# A minibinder for a halobacterial response regulator

The target is a response regulator from Halobacteria, possibly one domain of it.

Target sequence: MGIPKHLGDILLVEDNPGDIRLTKEMLEEGGYRGTFHVVTDGTEALDFLHRRGEYADAPRPDTVLLDMHLPRMNGDEVVETVKETDGLDDIPVVLLTGSLKEGADLEADIPEADAYIRKPIGPGEFSDAVQSCEDTGTLGDAE

Starting binder: SLEEYYKKQDYRYALYYAYLLARRGEKDKALEIIEYLKKKGKLKEIKEFIKENYPEEKANKFIEEHPKISPKEYINFIINN

All structures and binding effects here are computed rather than measured, so they may be mistaken.

## The binder's first two helices and Asn53

Problem: How does the binder respond to the replacements Tyr6→Leu + Arg12→Tyr + Asn53→Phe?

Solution: Computed binding goes down sharply from the starting baseline. The original residues hydrogen-bond to the target's backbone: Tyr6 at Gly18, Arg12 at Lys119, and Asn53 at Gly124 and Glu125. Losing these bonds may be the cause, but the candidate cannot be placed reliably on the target.

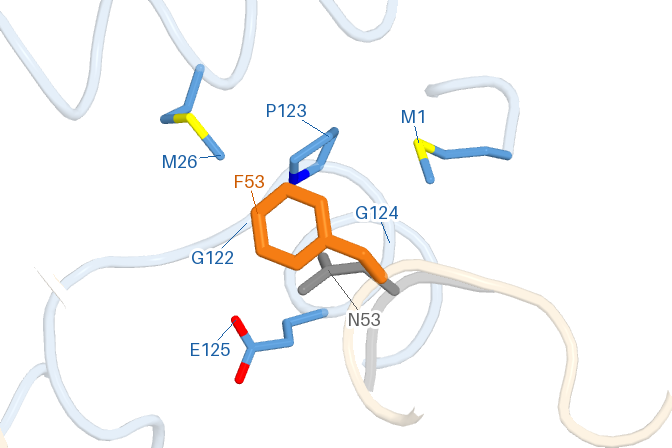
Asn53→Phe laid onto the earlier pose near target Gly124 and Glu125, with the old side chain gray, the new one orange and target residues blue. In every panel, a dashed line is a polar contact in that particular model; the text counts only contacts that most of the models share.

Problem: What follows from Leu2→Asn + Tyr6→Asn in the first helix?

Solution: The predicted effect is negative. Binder Leu2 rests against target Arg21, and Tyr6 reaches target Gly18. Short, polar asparagines may fill neither role, though their contacts are uncertain.

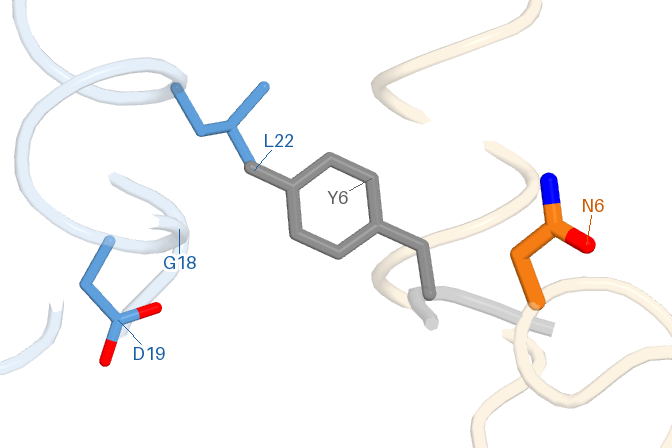
Tyr6→Asn beside target Gly18, Asp19 and Leu22.

Problem: How does Tyr16→Ala + Asn76→Asp compare with the baseline?

Solution: It outperforms in silico and becomes the baseline. In the binder's second helix, Tyr16 lies against target Met26 and Pro120 through Gly122, and hydrogen-bonds to Glu125. Alanine keeps Met26 and Pro120 and adds Leu22, suggesting that a small side chain suits this nonpolar patch. Position 76 has no lasting target contact, but neither replacement is tested alone.

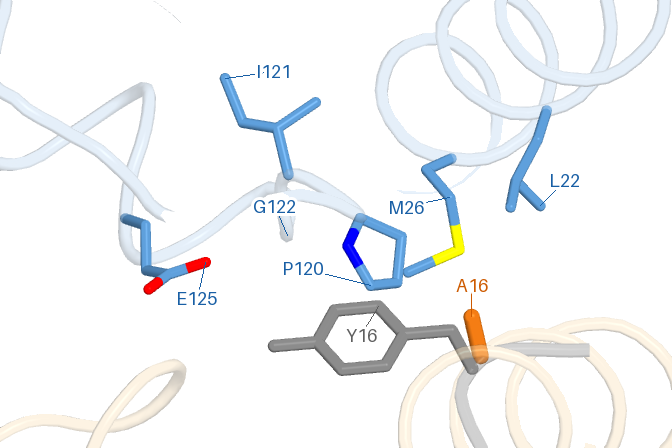
Tyr16→Ala among target Leu22, Met26 and Pro120.

Problem: What is expected of Tyr5→Lys + Arg12→Glu + Tyr19→Trp?

Solution: The set is expected to hurt badly, and it yields no dependable complex. In the baseline, Tyr5 bonds to the backbone of target Gly18 and Asp19, Arg12 to that of target Arg118 and Lys119, and Tyr19 covers target Met26. Glutamate might seem a natural partner for Arg118, but any attraction fails to rescue this combination.

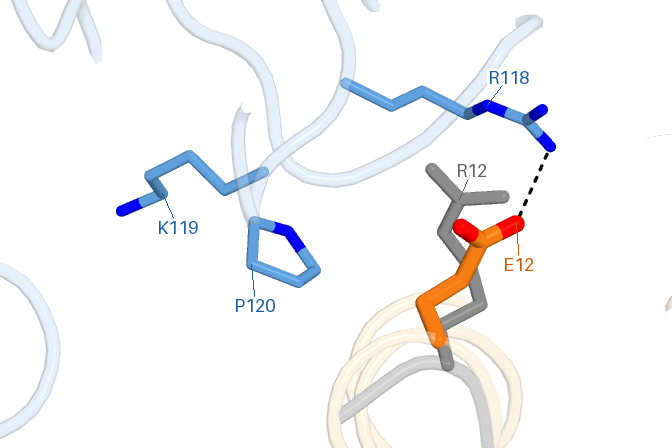
Arg12→Glu near target Arg118, Lys119 and Pro120.

## Around target Asp19, Met26 and Glu29

Problem: What does Leu20→Tyr do by itself?

Solution: The candidate is predicted to bind much worse. Binder Leu20 sits against Glu25, Met26 and Glu29 on a target helix. A tyrosine ring may be too bulky there, although no trustworthy arrangement confirms it.

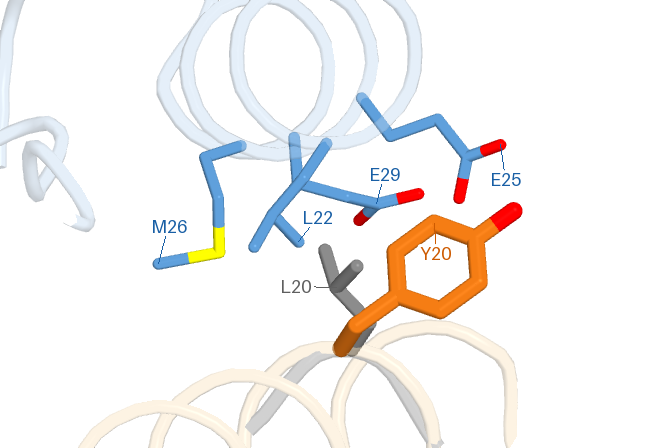
Leu20→Tyr superimposed on the earlier pose, with target Glu25, Met26 and Glu29.

Problem: Which way does Tyr13→Arg + Asn81→Tyr move the prediction?

Solution: Computed binding goes far down, leaving the new contacts unresolved. Binder Tyr13 hydrogen-bonds to target Asp19 and presses against Leu22, Lys119 and Pro120, while the terminal Asn81 only grazes target Met1. Loss of the Tyr13 ring is the likelier cause, though it is not isolated.

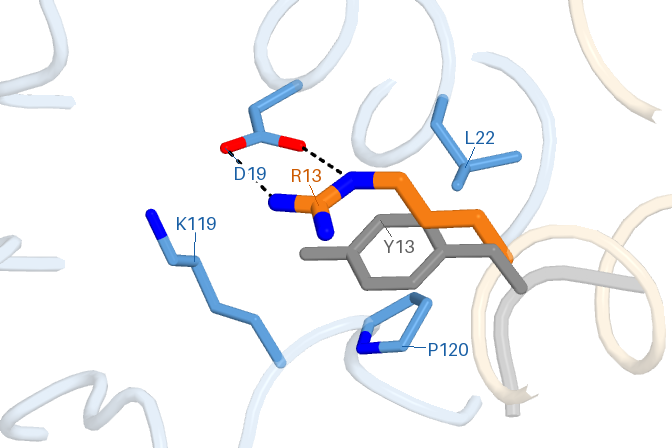
Tyr13→Arg with target Asp19, Leu22, Lys119 and Pro120.

Problem: How does Tyr19→Ser fare?

Solution: It underperforms severely in silico, with no clear binding geometry. Binder Tyr19 spans target Met26, Glu29 and Pro123, and serine is probably too small to bridge them.

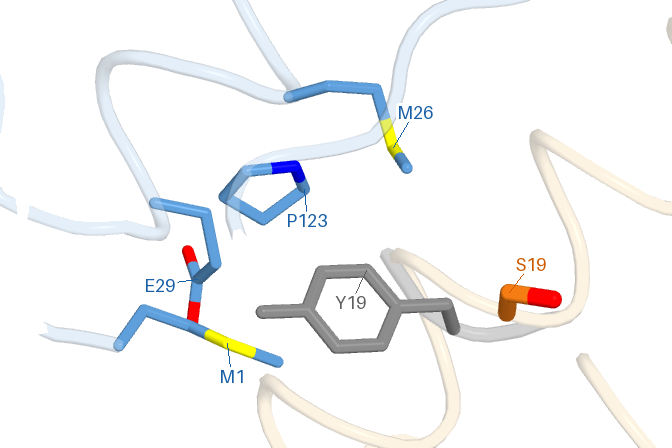
Tyr19→Ser facing target Met26, Glu29 and Pro123.

## The target's Arg118 to Glu125 stretch and nearby charges

Problem: What comes of Tyr5→Gln + Arg24→Lys + Asn53→His?

Solution: Computed binding is about unchanged, so the baseline stays. Gln5 and His53 give up hydrogen bonds to the target's backbone and merely brush its Asn16 and Gly122, respectively. Lys24 keeps the salt bridge to target Glu25, loses the one to Glu29 and sits near the like-charged Arg21. The contacts do not explain why these losses cost so little.

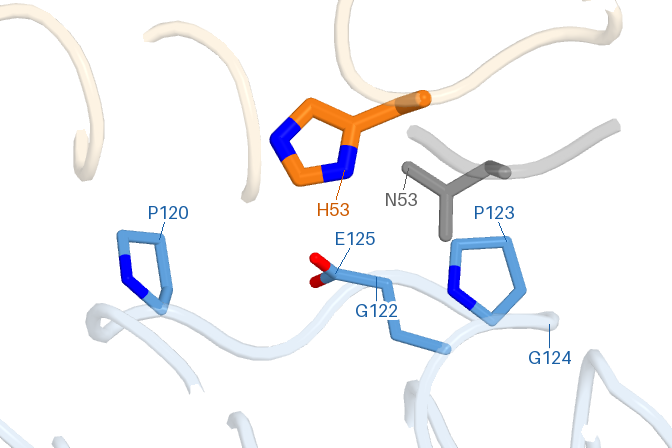
Asn53→His near target Gly122, Gly124 and Glu125.

Problem: What is the effect of Arg12→Gln?

Solution: The predicted effect is strongly negative. Binder Arg12 leans on target Arg118 and Pro120 and bonds to the nearby backbone, despite sharing Arg118's charge. Glutamine's placement is uncertain, but a shorter, neutral side chain apparently loses more than it gains by easing repulsion.

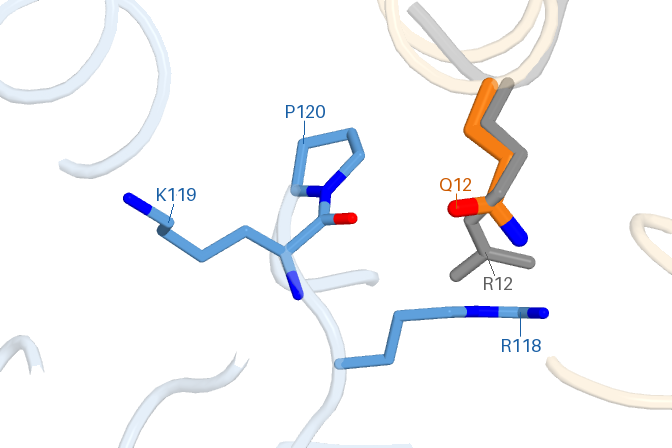
Arg12→Gln beside target Arg118, Lys119 and Pro120.

Problem: How does Glu52→Tyr, in the fourth helix, compare?

Solution: The predicted effect is roughly neutral, and the replacement is not kept. Tyrosine touches target Glu125 as glutamate does, without the like charge. Removing that repulsion does not seem sufficient here.

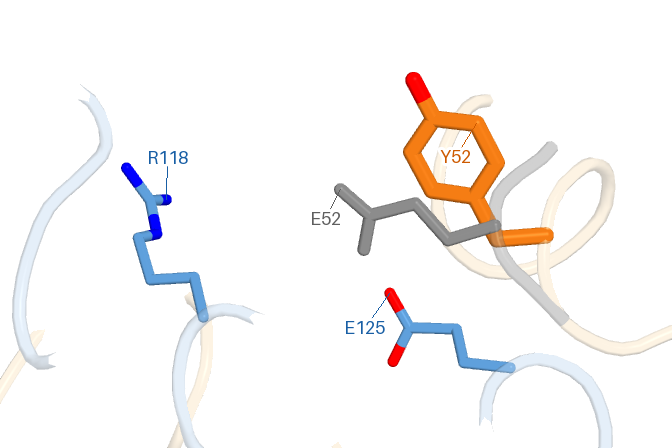
Glu52→Tyr with target Arg118 and Glu125.

Problem: What happens with Arg12→Lys?

Solution: This candidate is predicted to bind better and is the new baseline. Lysine still lies against target Arg118 and Pro120 and bonds to Arg118's backbone, but exchanges the bond to Lys119 for a salt bridge with Glu125. Elsewhere, binder Asp10 pairs with target Arg118, binder Glu52 gains a backbone-to-backbone bond with target Glu125, and binder Ala16 loses touch with target Leu22. Better charge pairing plausibly explains the gain.

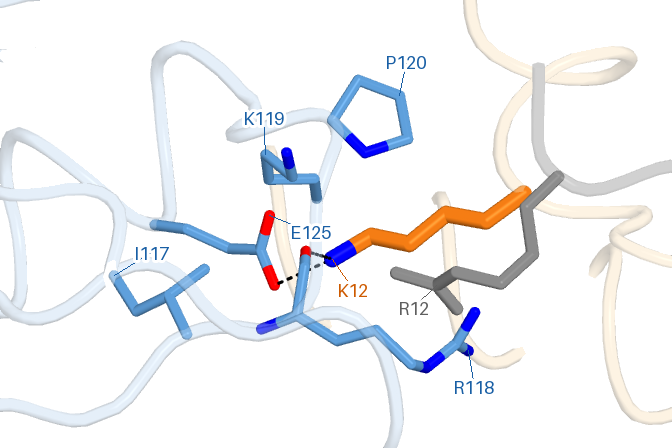
Arg12→Lys among target Arg118, Pro120 and Glu125.

Problem: Where does Leu20→Lys + Arg24→Glu + Glu52→Met lead?

Solution: Computed binding goes down steeply, and no credible complex emerges. Binder Arg24 forms salt bridges with target Glu25 and Glu29, which glutamate would probably repel. Leu20's nonpolar contact is also replaced, as is Glu52 beside target Glu125, so the blame cannot be divided.

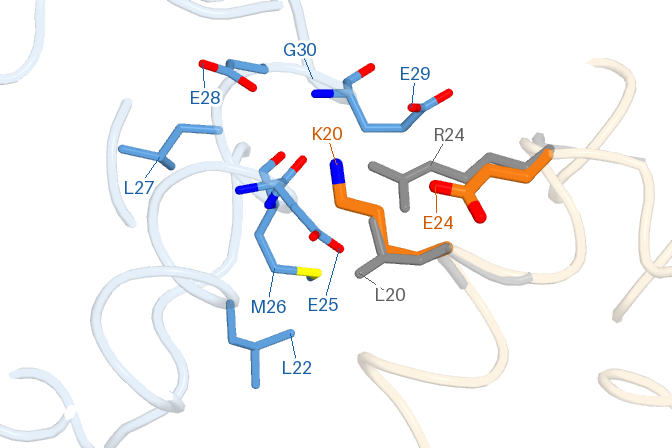
Leu20→Lys + Arg24→Glu laid onto the earlier pose near target Glu25, Met26 and Glu29.

Problem: What is predicted for Glu52→Lys?

Solution: It is expected to help and is carried forward. Lysine preserves the packing and backbone bond with target Glu125 while removing the like charge. Since tyrosine makes little difference on an earlier baseline, the positive charge may contribute, although no salt bridge appears.

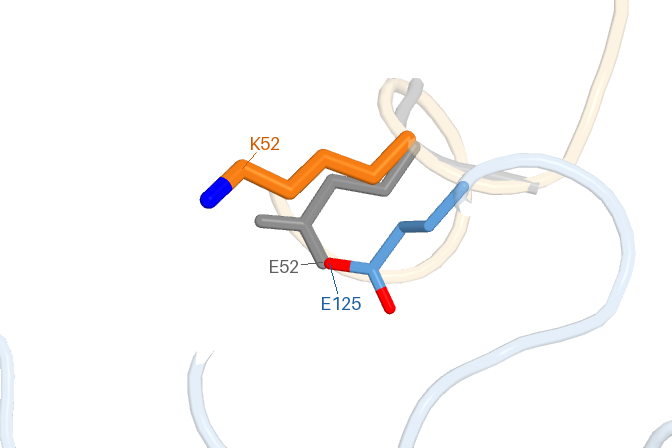
Glu52→Lys next to target Glu125.

Problem: How does Lys12→Arg + Leu31→Ile + Lys52→Glu perform?

Solution: It underperforms in silico by a wide margin. Arg12 keeps the salt bridge to target Glu125 but loses the backbone bonds to Arg118 and Pro120, and brings like charge near Arg118. Glu52 loses its bond to target Glu125, and binder Phe49 leaves target Met26. Undoing two favorable replacements probably matters more than position 31, which has no stable target contact.

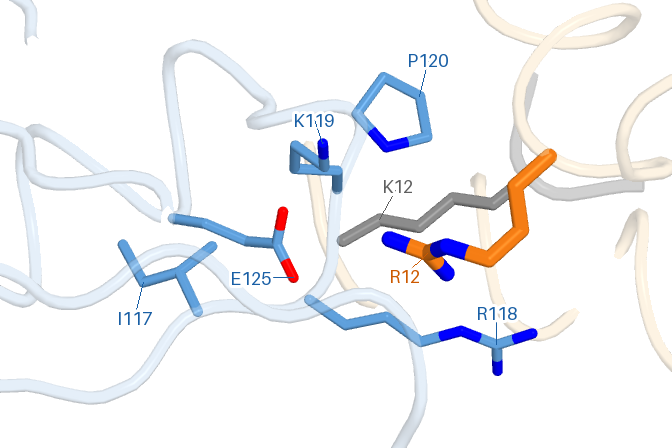
Lys12→Arg with target Arg118, Pro120 and Glu125.

## The binder's second, fourth and fifth helices

Problem: What does Leu20→Phe bring?

Solution: Much worse binding is predicted, with no reliable fit. Both phenylalanine and tyrosine fall well short of leucine against target Glu25, Met26 and Glu29, which points to the ring's size or shape rather than the hydroxyl.

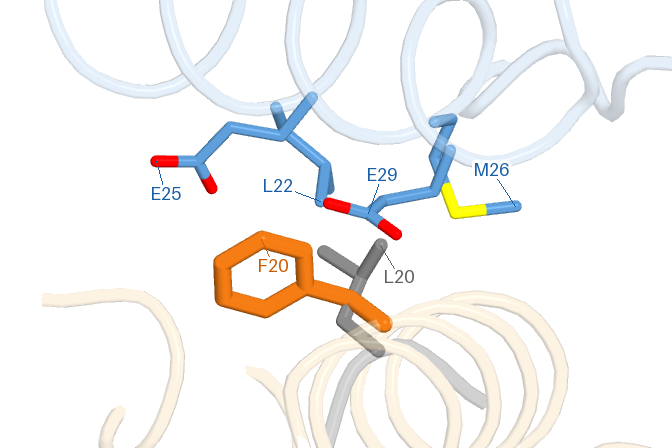
Leu20→Phe facing target Glu25, Met26 and Glu29.

Problem: How does the binder respond to Glu56→Lys?

Solution: Computed binding holds about level, and the baseline stands. Neither side chain at this fifth-helix position consistently reaches the target.

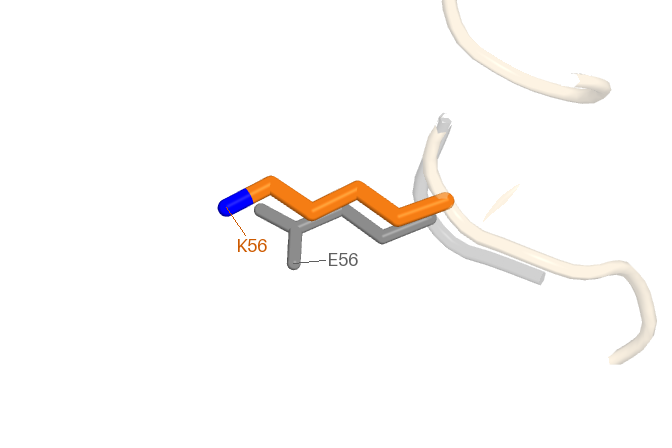
Glu56→Lys, with no target residue close enough to draw.

Problem: What about Lys47→Glu + Lys52→Asn + Glu56→Lys?

Solution: Computed binding goes up, and all three replacements join the baseline. Asn52 retains lysine's contacts with target Glu125, positions 47 and 56 stay off the interface, and binder Tyr11 newly rests on target Arg118. Glu56→Lys is neutral alone, hinting that one or both of the others matter, but the contacts offer no clear mechanism.

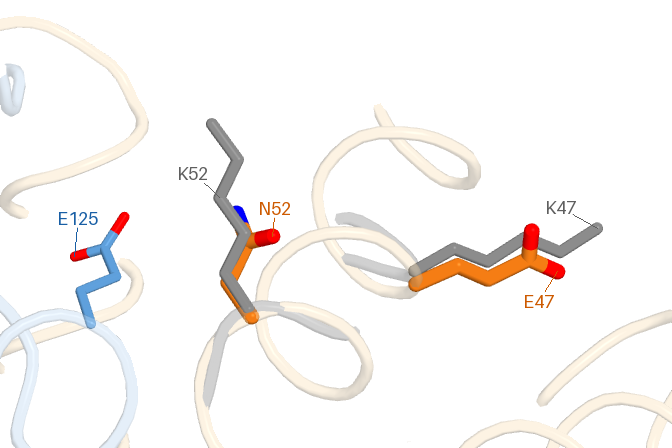
Lys52→Asn + Lys47→Glu, shown with target Glu125.

Problem: What results from Tyr19→Val + Asn53→Leu?

Solution: The pair is expected to hurt greatly, and its placement is unclear. Valine probably lacks Tyr19's reach across target Met26, Glu29 and Pro123, as serine does. Leucine's side chain also cannot reproduce Asn53's hydrogen bonds to the backbone of target Gly124 and Glu125.

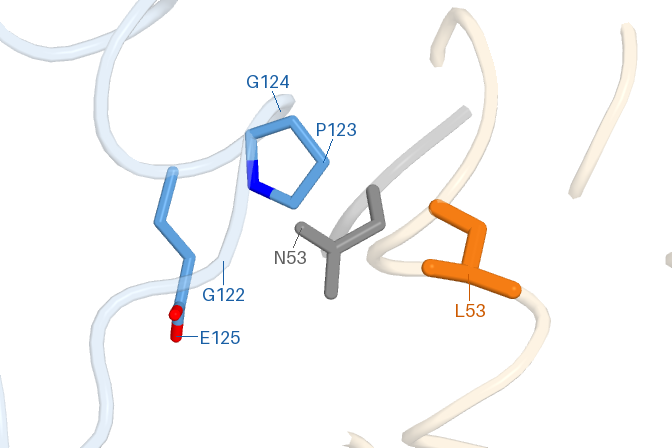
Asn53→Leu overlaid on the earlier pose beside target Gly122 through Glu125.

Problem: How does Tyr13→Met compare with the baseline?

Solution: The predicted effect is negative. Methionine keeps contact with target Leu22 and Pro120 but loses Lys119 and the hydrogen bond to Asp19. Binder Tyr11 also releases target Arg118, and binder Asn53 loses its bond to target Glu125. Nonpolar packing thus seems to be only part of Tyr13's job.

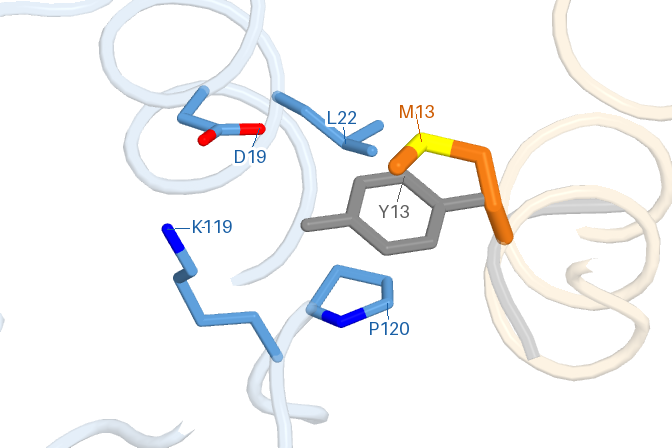
Tyr13→Met among target Asp19, Leu22, Lys119 and Pro120.

## The whole interface

The best design carries Arg12→Lys + Tyr16→Ala + Lys47→Glu + Glu52→Asn + Glu56→Lys + Asn76→Asp. It is predicted to bind far better than the start, with a confidently modelled interface.

Final binder: SLEEYYKKQDYKYALAYAYLLARRGEKDKALEIIEYLKKKGKLKEIEEFIKNNYPKEKANKFIEEHPKISPKEYIDFIINN

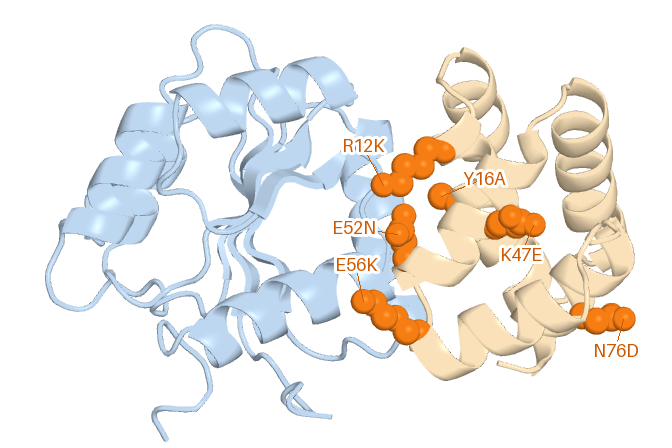
The final complex, with the target pale blue, the binder pale orange and side chains that differ from the start as orange spheres.

The predictions favor a binder whose second helix covers target Leu22, Met26 and Pro120, with tyrosines at 13 and 19, leucine at 20 and probably a small residue at 16. Around that core they favor complementary charges: binder Lys12 with target Glu125, binder Asp10 with target Arg118, and binder Arg23 and Arg24 with the target's Glu25 and Glu29 patch. Asparagine or lysine suits position 52, and Asn53 bonds to the target's backbone, although histidine is tolerated there in one combination.

They disfavor aromatic rings at 20, small side chains at 19, glutamine at 12 and the loss of Tyr13. Less certainly, they also argue against acidic residues at 24 and 52, which face the target's glutamates.